# A nanobody on the helical face of a Sel1 repeat protein

The surface covered by this nanobody belongs to a Sel1 repeat-containing protein from Colwelliaceae. It is mostly helical, with tyrosines, leucines, a proline and a methionine providing nonpolar patches among an asparagine, lysines and loop glutamines. All structures and binding outcomes described here were computed by prediction, and none was measured.

Target sequence: MNKLMSNFTLLMVLLATSFFSHSMSDKLMEIEDYNKELKAAIRLYKENNYDKALPQLELFAKRGDKMSQYIVGTMYLNGQGTPQDLAKSYAWLTVANEQKSKAWLLPLKMLEEKLPADYLKTLNVEGEKYVTLYGAKSQRLKCKNERELGSKQPIHRCKKIEVKNGHYFVDEHQTYNAMID

Starting nanobody: EVQLVESGGGLVQPGGSLRLSCAASGFSIGGILPIGWVRRAPGKGEELVARISAYDGDTSYADSVKGRFTISADISKNTAYLQMNSLRVEDTAVYYCARISYDGARIDFVPAYWGQGTLVTVSS

Predicted structure:
Amino acid sequence: MNKLMSNFTLLMVLLATSFFSHSMSDKLMEIEDYNKELKAAIRLYKENNYDKALPQLELFAKRGDKMSQYIVGTMYLNGQGTPQDLAKSYAWLTVANEQKSKAWLLPLKMLEEKLPADYLKTLNVEGEKYVTLYGAKSQRLKCKNERELGSKQPIHRCKKIEVKNGHYFVDEHQTYNAMID
Amino acid sequence: EVQLVESGGGLVQPGGSLRLSCAASGFSIGGILPIGWVRRAPGKGEELVARISAYDGDTSYADSVKGRFTISADISKNTAYLQMNSLRVEDTAVYYCARISYDGARIDFVPAYWGQGTLVTVSS
């Protein structure tokens, strides 16, 4: 009785601590798995497999990956794996622009030059929402000037911060996306 | 699905003219992204010779064809045209209609969604 109750009590404590650890790990992803899956998604895009690439890249865009935010923004602009959607394109390009890449401004500037001012006002409101949800602050990126291998000029990069040994924070805000979609 | 069908190529003498057509389907050429003409000459790479944003009529030409070629669009027919005047032997190439898209991996606006091409031969 006491031995069985002690084992049951320890099991309930272990289950409770495992449950809490599992809930926290739902927002944590091992860096090696993160990078492997991200590379696979980018490869699908490079192979023109847009139907498979878009949902995978958009997952990483929601997790704050700047390259994925940029690519997904261009995919919505081009109608790759989706009908063309200028609102989603503008929103993803806006949050990607936190990286301040001159080359990444090209599609955003084209939209701003060609679209009516009243429509752009509406798109900017949506862009601000995306920055709030998927931007560097929410997705725990650090943005700084850094030197890339083989480059003599520092470039501005926003990269995910390791928040636990070998892990990134990931949060796609699935509940919010269901409300606005 | 996106399709581009080129027509209007052929054999023509130097100084002659041709008009190429590009019938598009699966997207509107009146959208914000440009449609363009790319040529591939024997032994040469690809050259974007002309593009048009039919949305606002904005056009761009390669220096090699400026003043001789005119790009236009008929949104109601979803068709783009390349009027080629004062043709030269060096204009001999396969001409492709292409949707100008943003290639996120290359971080640039590039021709994409190509047709099968139409041959233009400028020869005596």
């Amino acid at each position: 009785m006491n031995k069985l109750m002690s084992n049951f009590t320890l099991l309930m404590v272990l289950l409770a601590t495992s449950f809490f650890s599992h809930s926290m790990s739902d927002k944590l992803m091992e860096i090696e798995d993160y990078n492997k899956e991200l590379k696979a998604a980018i490869r699908l895009y490079k192979e023109n497999n847009y139907d498979k690439a878009l949902p995978q890249l958009e997952l990483f865009a929601k997790r704050g990956d700047k390259m994925s935010q940029y690519i997904v923004g261009t995919m919505y602009l081009n109608g790759q794996g989706t009908p063309q959607d200028l609102a989603k394109s503008y929103a993803w390009l806006t949050v990607a622009n936190e990286q301040k890449s001159k080359a990444w401004l090209l599609p955003l500037k084209m939209l701003e030059e060609k679209l009516p001012a009243d429509y752009l006002k509406t798109l900017n409101v949506e862009g601000e929402k995306y920055v709030t949800l998927y931007g560097a602050k929410s997705q725990r990126l650090k943005c700084k000037n850094e030197r890339e291998l083989g480059s003599k000029q520092p470039i501005h990069r926003c990269k995910k911060i390791e928040v636990k040994n070998g892990h990134y924070f990931v949060d796609e805000h699935q509940t919010y996306n269901a409300m606005i979609d | 699905e996106v399709q581009l069908v080129e027509s209007g190529g052929g054999l023509v003498q130097p100084g002659g003219s041709l008009r190429l057509s590009c019938a598009a389907s699966g997207f509107s050429i009146g959208g914000i992204l440009p449609i363009g003409w790319v040529r591939r000459a024997p032994g040469k790479g690809e050259e974007l010779v002309a593009r048009i944003s039919a949305y606002d009529g904005d056009t761009s030409y390669a220096d090699s064809v400026k003043g001789r070629f005119t790009i236009s669009a008929d949104i109601s027919k979803n068709t783009a045209y390349l009027q080629m005047n004062s043709l030269r032997v060096e204009d001999t190439a396969v001409y492709y209609c292409a949707r100008i898209s943003y290639d996120g991996a290359r971080i640039d606006f590039v021709p994409a969604y190509w047709g099968q091409g139409t041959l233009v031969t400028v020869s005596s």

Numbering runs sequentially along each chain and follows no antibody scheme. At the start, CDR1 covered the target's Leu77, Asn78 and a patch around Met110, while CDR2 met Lys114. CDR3 stretched from the target's Tyr45 across Tyr70 to Pro107. Each trial was compared with the working design, the best sequence up to that point.

## CDR1 against the target's Leu77 and Asn78

Trial 1, L33Q, replaced a binder leucine that rested against the target's Leu77 and Asn78. Predicted binding was reduced. The variant could not be placed with confidence, but a polar amide is plausibly a poor partner for Leu77.

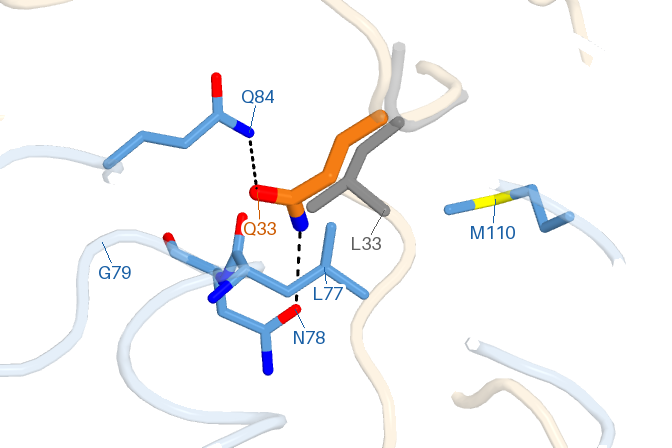
L33Q, with the old side chain in gray, the new one in orange and target residues, including Leu77 and Asn78, in blue. Throughout, dashed lines are the polar contacts of just the one model drawn; a bond that most other predictions lack is treated as absent in the text.

Trial 2 put an aromatic ring at the same contact with L33Y. It ranked lower than the working design. No reliable complex emerged, and tyrosine may be too bulky for the space leucine occupied.

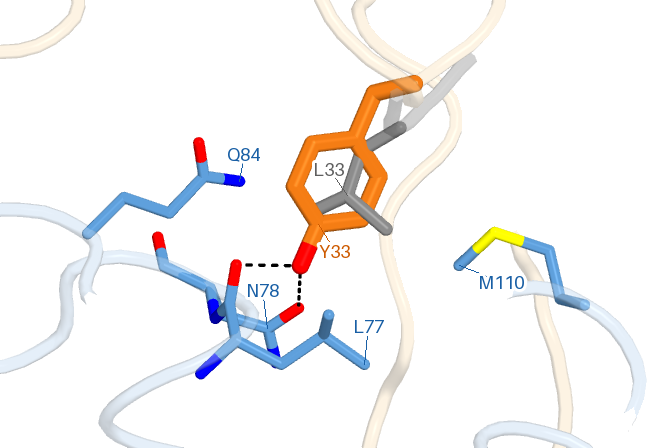
L33Y beside the target's Leu77, Asn78, Gln84 and Met110.

## CDR3 near the target's Tyr70 and Tyr45

In trial 3, I107V shortened a binder side chain lying against the target's Tyr70, Ala103 and Trp104. Predicted binding was essentially unchanged, and Ile107 stayed. Valine reached the same residues, so the extra carbon apparently contributed little.

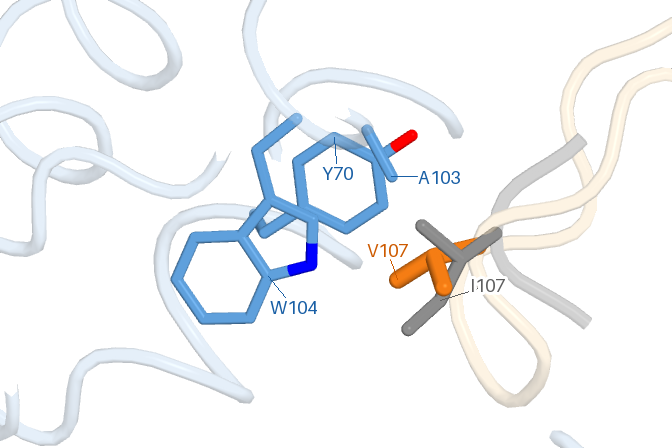
I107V with the target's Tyr70, Ala103 and Trp104.

Trial 4, D103N, neutralized a binder aspartate that only grazed the target's Tyr45. The variant ranked about level and was not kept. Asparagine formed a hydrogen bond to Tyr45, but the binder's Ile107 lost contact with the target's Tyr70 and Trp104, perhaps offsetting the gain.

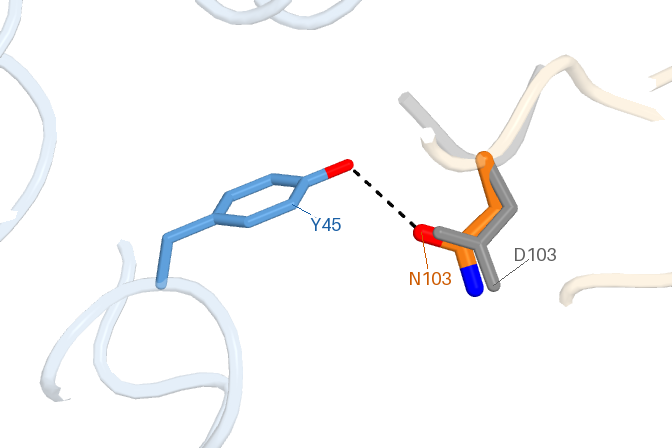
D103N next to the target's Tyr45.

## The surface from Asn78 to Lys114

Trial 5, I32E, changed a CDR1 isoleucine nestled among the target's Met110, Leu111, Lys114 and Leu115. It underperformed in silico. The binding geometry was uncertain, though the cost of burying a carboxylate probably outweighed any attraction to Lys114.

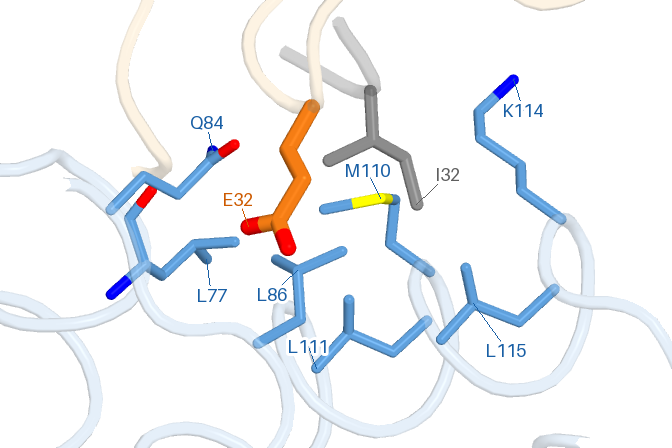
I32E laid onto the earlier design's pose, near the target's Met110, Leu111, Lys114 and Leu115.

Trial 6, L33I, swapped the binder leucine on the target's Leu77 and Asn78 for its isomer. The variant ranked lower and had no dependable placement. Isoleucine is similarly hydrophobic but branches closer to the backbone, which suggests that shape matters here.

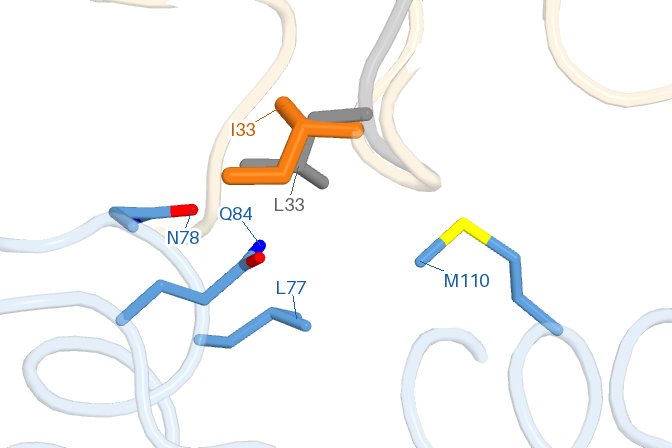
L33I with the target's Leu77, Asn78, Gln84 and Met110.

In trial 7, I32Q put a neutral amide where the binder's isoleucine met the target's Met110 patch. Predicted binding fell, and the complex was poorly defined. Charge alone therefore seems not to explain the glutamate result, since both substitutions removed nonpolar surface.

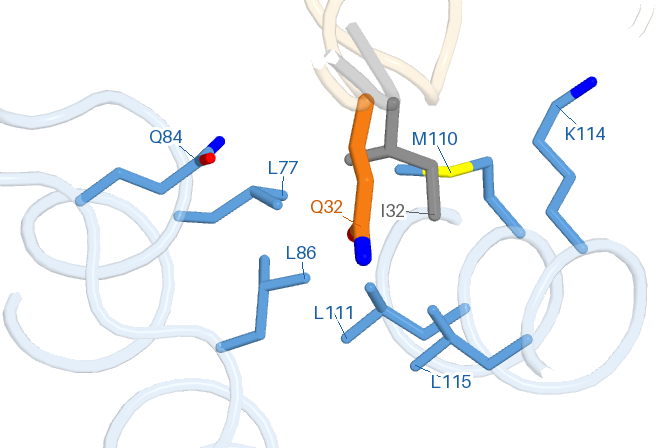
I32Q superimposed on the earlier design's pose, with the target's Met110, Leu111, Lys114 and Leu115.

Trial 8, S101D, altered a small CDR3 residue touching the target's Asn78. This variant underperformed the working design in silico. It yielded no trustworthy contacts, but aspartate may have been costly to strip of water at this position.

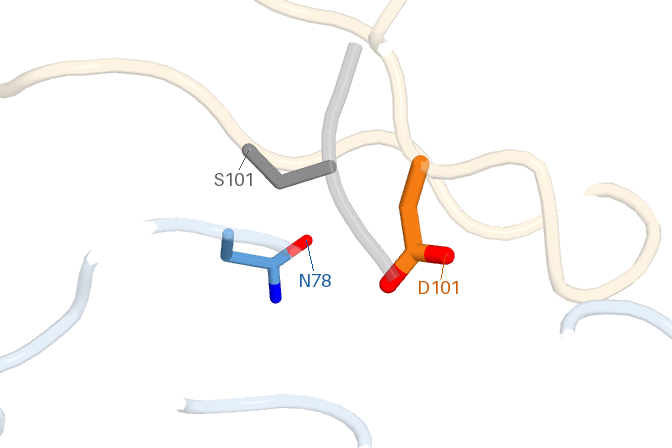
S101D laid onto the earlier design's pose beside the target's Asn78.

Trial 9, D56P, replaced the CDR2 aspartate that formed a salt bridge with the target's Lys114. Predicted binding was reduced, with no convincing docked arrangement. Proline removes the charge and restricts the backbone, and either could have been responsible.

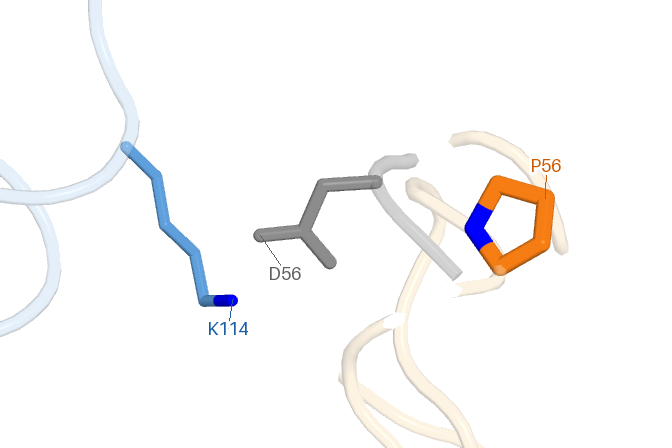
D56P overlaid on the earlier design's pose, with the target's Lys114.

In trial 10, L33S cut back the binder side chain covering the target's Leu77 and Asn78. It ranked lower, and its position on the target was uncertain. Serine is probably too small and polar to stand in for leucine, consistent with a site sensitive to both shape and chemistry.

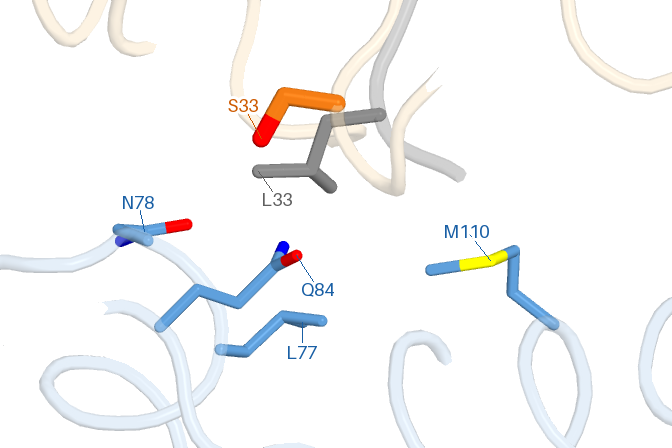
L33S laid onto the earlier design's pose, near the target's Leu77 and Asn78.

Trial 11, S101I, gave the binder a branched hydrocarbon where serine had touched the target's Asn78. Predicted binding improved greatly, and this became the working design. Ile101 also lay against Asn78, so the contacts alone do not explain the size of the gain. It may have filled the space better or steadied CDR3, without the charge that aspartate brought.

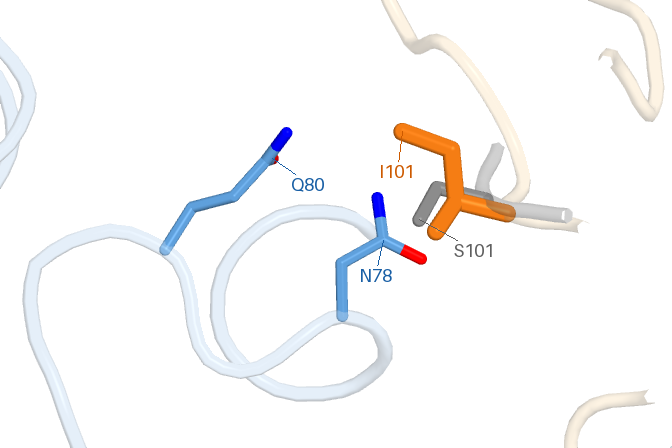
S101I with the target's Asn78 and Gln80.

## The helix bearing Leu106, Pro107 and Met110

Trial 12 repeated I32Q with Ile101 in place, where the binder's Ile32 touched the target's Met110, Lys114 and Leu115. The variant ranked far lower and could not be docked reliably. The gain in CDR3 apparently did not relieve the need for a hydrophobic residue here.

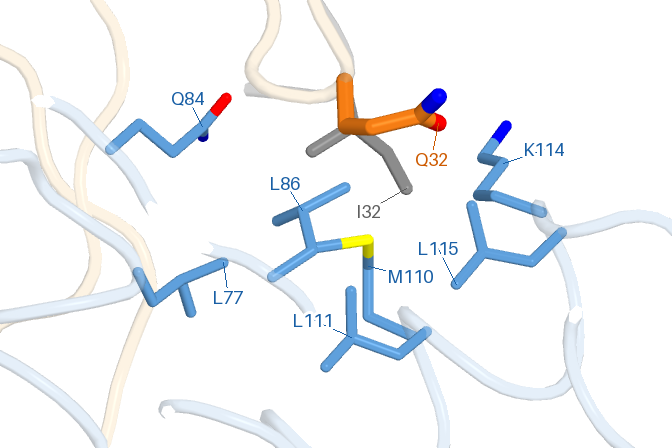
I32Q among the target's Leu86, Met110, Lys114 and Leu115.

Trial 13, Y102S, removed a CDR3 ring that lay against the target's Leu77, Leu106 and Pro107, at a residue whose backbone hydrogen-bonded to Asn78. Predicted binding dropped sharply, leaving no well-defined complex. Serine could in principle keep the backbone bond, so loss of the ring's packing is the likelier cause.

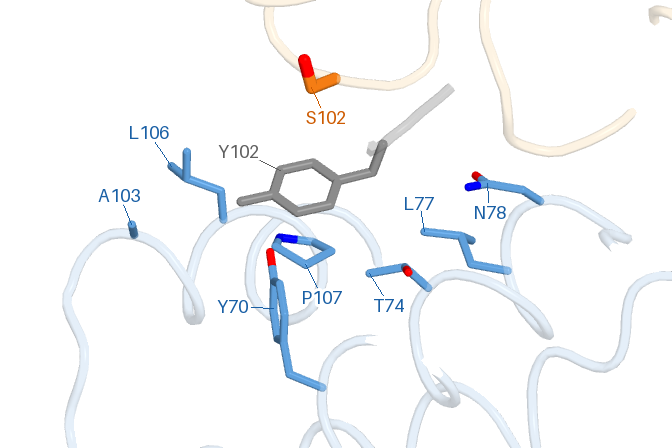
Y102S laid onto the earlier design's pose, with the target's Tyr70, Leu77, Asn78, Leu106 and Pro107.

In trial 14, I32H put an imidazole in place of the binder isoleucine on the target's Met110, Lys114 and Leu115. It underperformed by a wide margin in silico. Its contacts could not be assigned, but histidine, like glutamate and glutamine, was probably too polar for this patch.

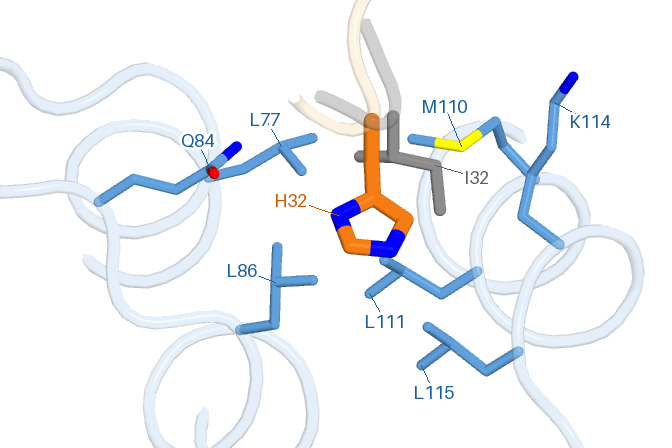
I32H beside the target's Met110, Leu111, Lys114 and Leu115.

Trial 15, Y102H, exchanged the binder tyrosine on the target's Leu77, Leu106 and Pro107 for a smaller ring. It ranked far lower, with no secure placement. Together with the serine result, this suggests that the site favors tyrosine's broad face and that aromaticity alone is insufficient.

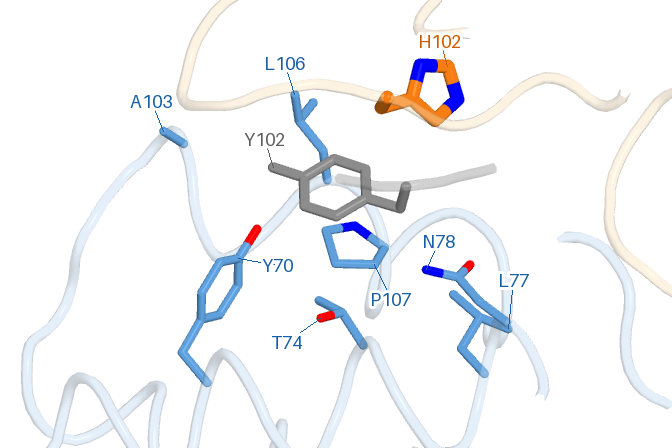
Y102H overlaid on the earlier design's pose, near the target's Tyr70, Leu77, Leu106 and Pro107.

## The CDR3 tip at the target's Tyr45 and Lys46

Trial 16, A105F, enlarged a binder alanine that touched the target's Tyr45. It outperformed the working design in silico and was carried forward with Ile101. Phe105 leaned on the target's Lys46, plausibly using the lysine's hydrocarbon stem. That seems to have outweighed losses elsewhere: the binder's Ile107 left the target's Tyr70 and Trp104, and the binder's Phe109 left Leu106.

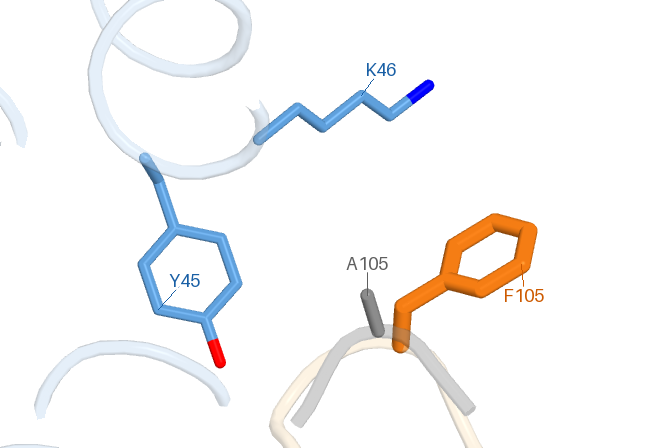
A105F with the target's Tyr45 and Lys46.

Trial 17, G104P, replaced a binder glycine whose backbone hydrogen-bonded to the target's Tyr45. Predicted binding improved, and proline joined the working design. In place of that bond, Pro104 sat against the target's Tyr45 and Tyr70 and made a backbone hydrogen bond to Tyr70. The binder's Tyr102 also gained packing and a hydrogen bond with Tyr70, while losing touch with Met110. Proline stacks well against aromatic rings, and it may also have stiffened the loop in a suitable shape.

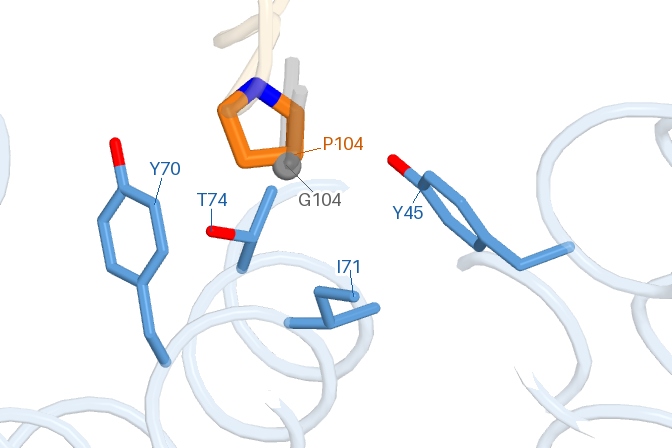
G104P among the target's Tyr45, Tyr70, Ile71 and Thr74.

## CDR1 beside the target's Gln84 loop

Trial 18, G31D, added a side chain at a binder position with no consistent target contact. The variant ranked higher and was kept. Asp31 rested against the target's Gln84, the binder's Ile32 gained a backbone hydrogen bond to that glutamine, and its Leu33 regained contact with the target's Asn78. A salt bridge from the binder's Asp58 to the target's Lys114 was lost. The benefit probably came from better seating of CDR1 as a whole.

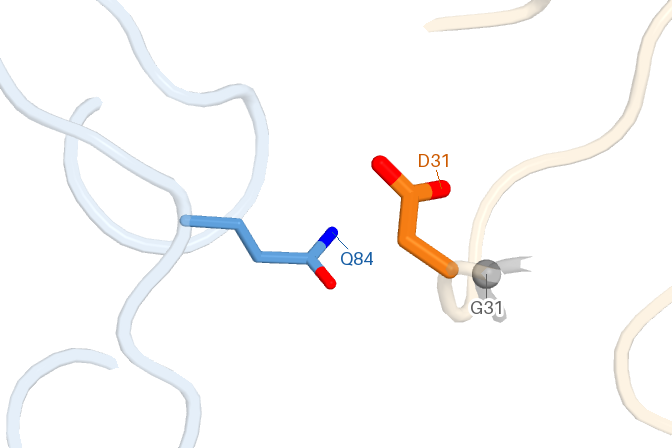
G31D next to the target's Gln84.

## The interface as a whole

The best design was G31D+S101I+G104P+A105F. It ranked far higher than the start, and its interface was predicted with confidence.

Final nanobody: EVQLVESGGGLVQPGGSLRLSCAASGFSIGDILPIGWVRRAPGKGEELVARISAYDGDTSYADSVKGRFTISADISKNTAYLQMNSLRVEDTAVYYCARIIYDPFRIDFVPAYWGQGTLVTVSS

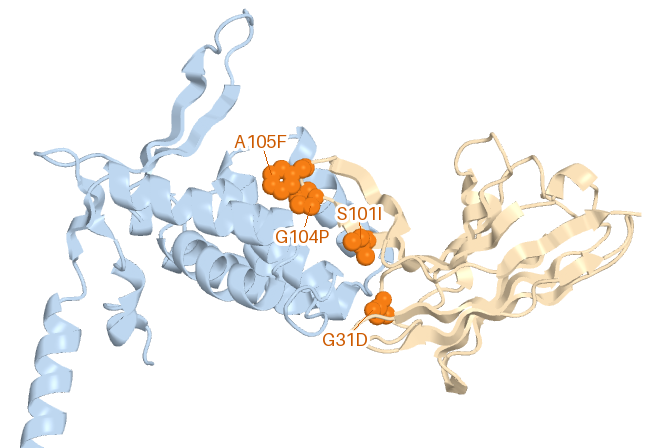
The whole final complex, with the target in pale blue, the binder in pale orange and the side chains of G31D+S101I+G104P+A105F as orange spheres.

The predictions favor a binder that covers this target's helices with well-fitted nonpolar side chains. In CDR1, that means isoleucine at position 32, which ended up against the target's Leu86, Met110 and Lys114, and leucine at 33, against Leu77 and Asn78. In CDR3, it means isoleucine at 101 over the target's Asn78 and tyrosine at 102 across Tyr70, Thr74, Leu106 and Pro107. At the loop tip, proline at 104 suits the target's Tyr45 and Tyr70, and phenylalanine at 105 suits Tyr45, Lys46 and Ile71, its neighbors in the final complex.

Around this core, the predictions favor aspartate at binder position 31, beside the target's Gln84, and at 56, paired with Lys114. Binder positions 103 and 107 each tolerated a conservative substitution. The choices to avoid are polar residues at 32, departures from leucine's size and shape at 33, proline at 56, aspartate at 101 and smaller side chains at 102.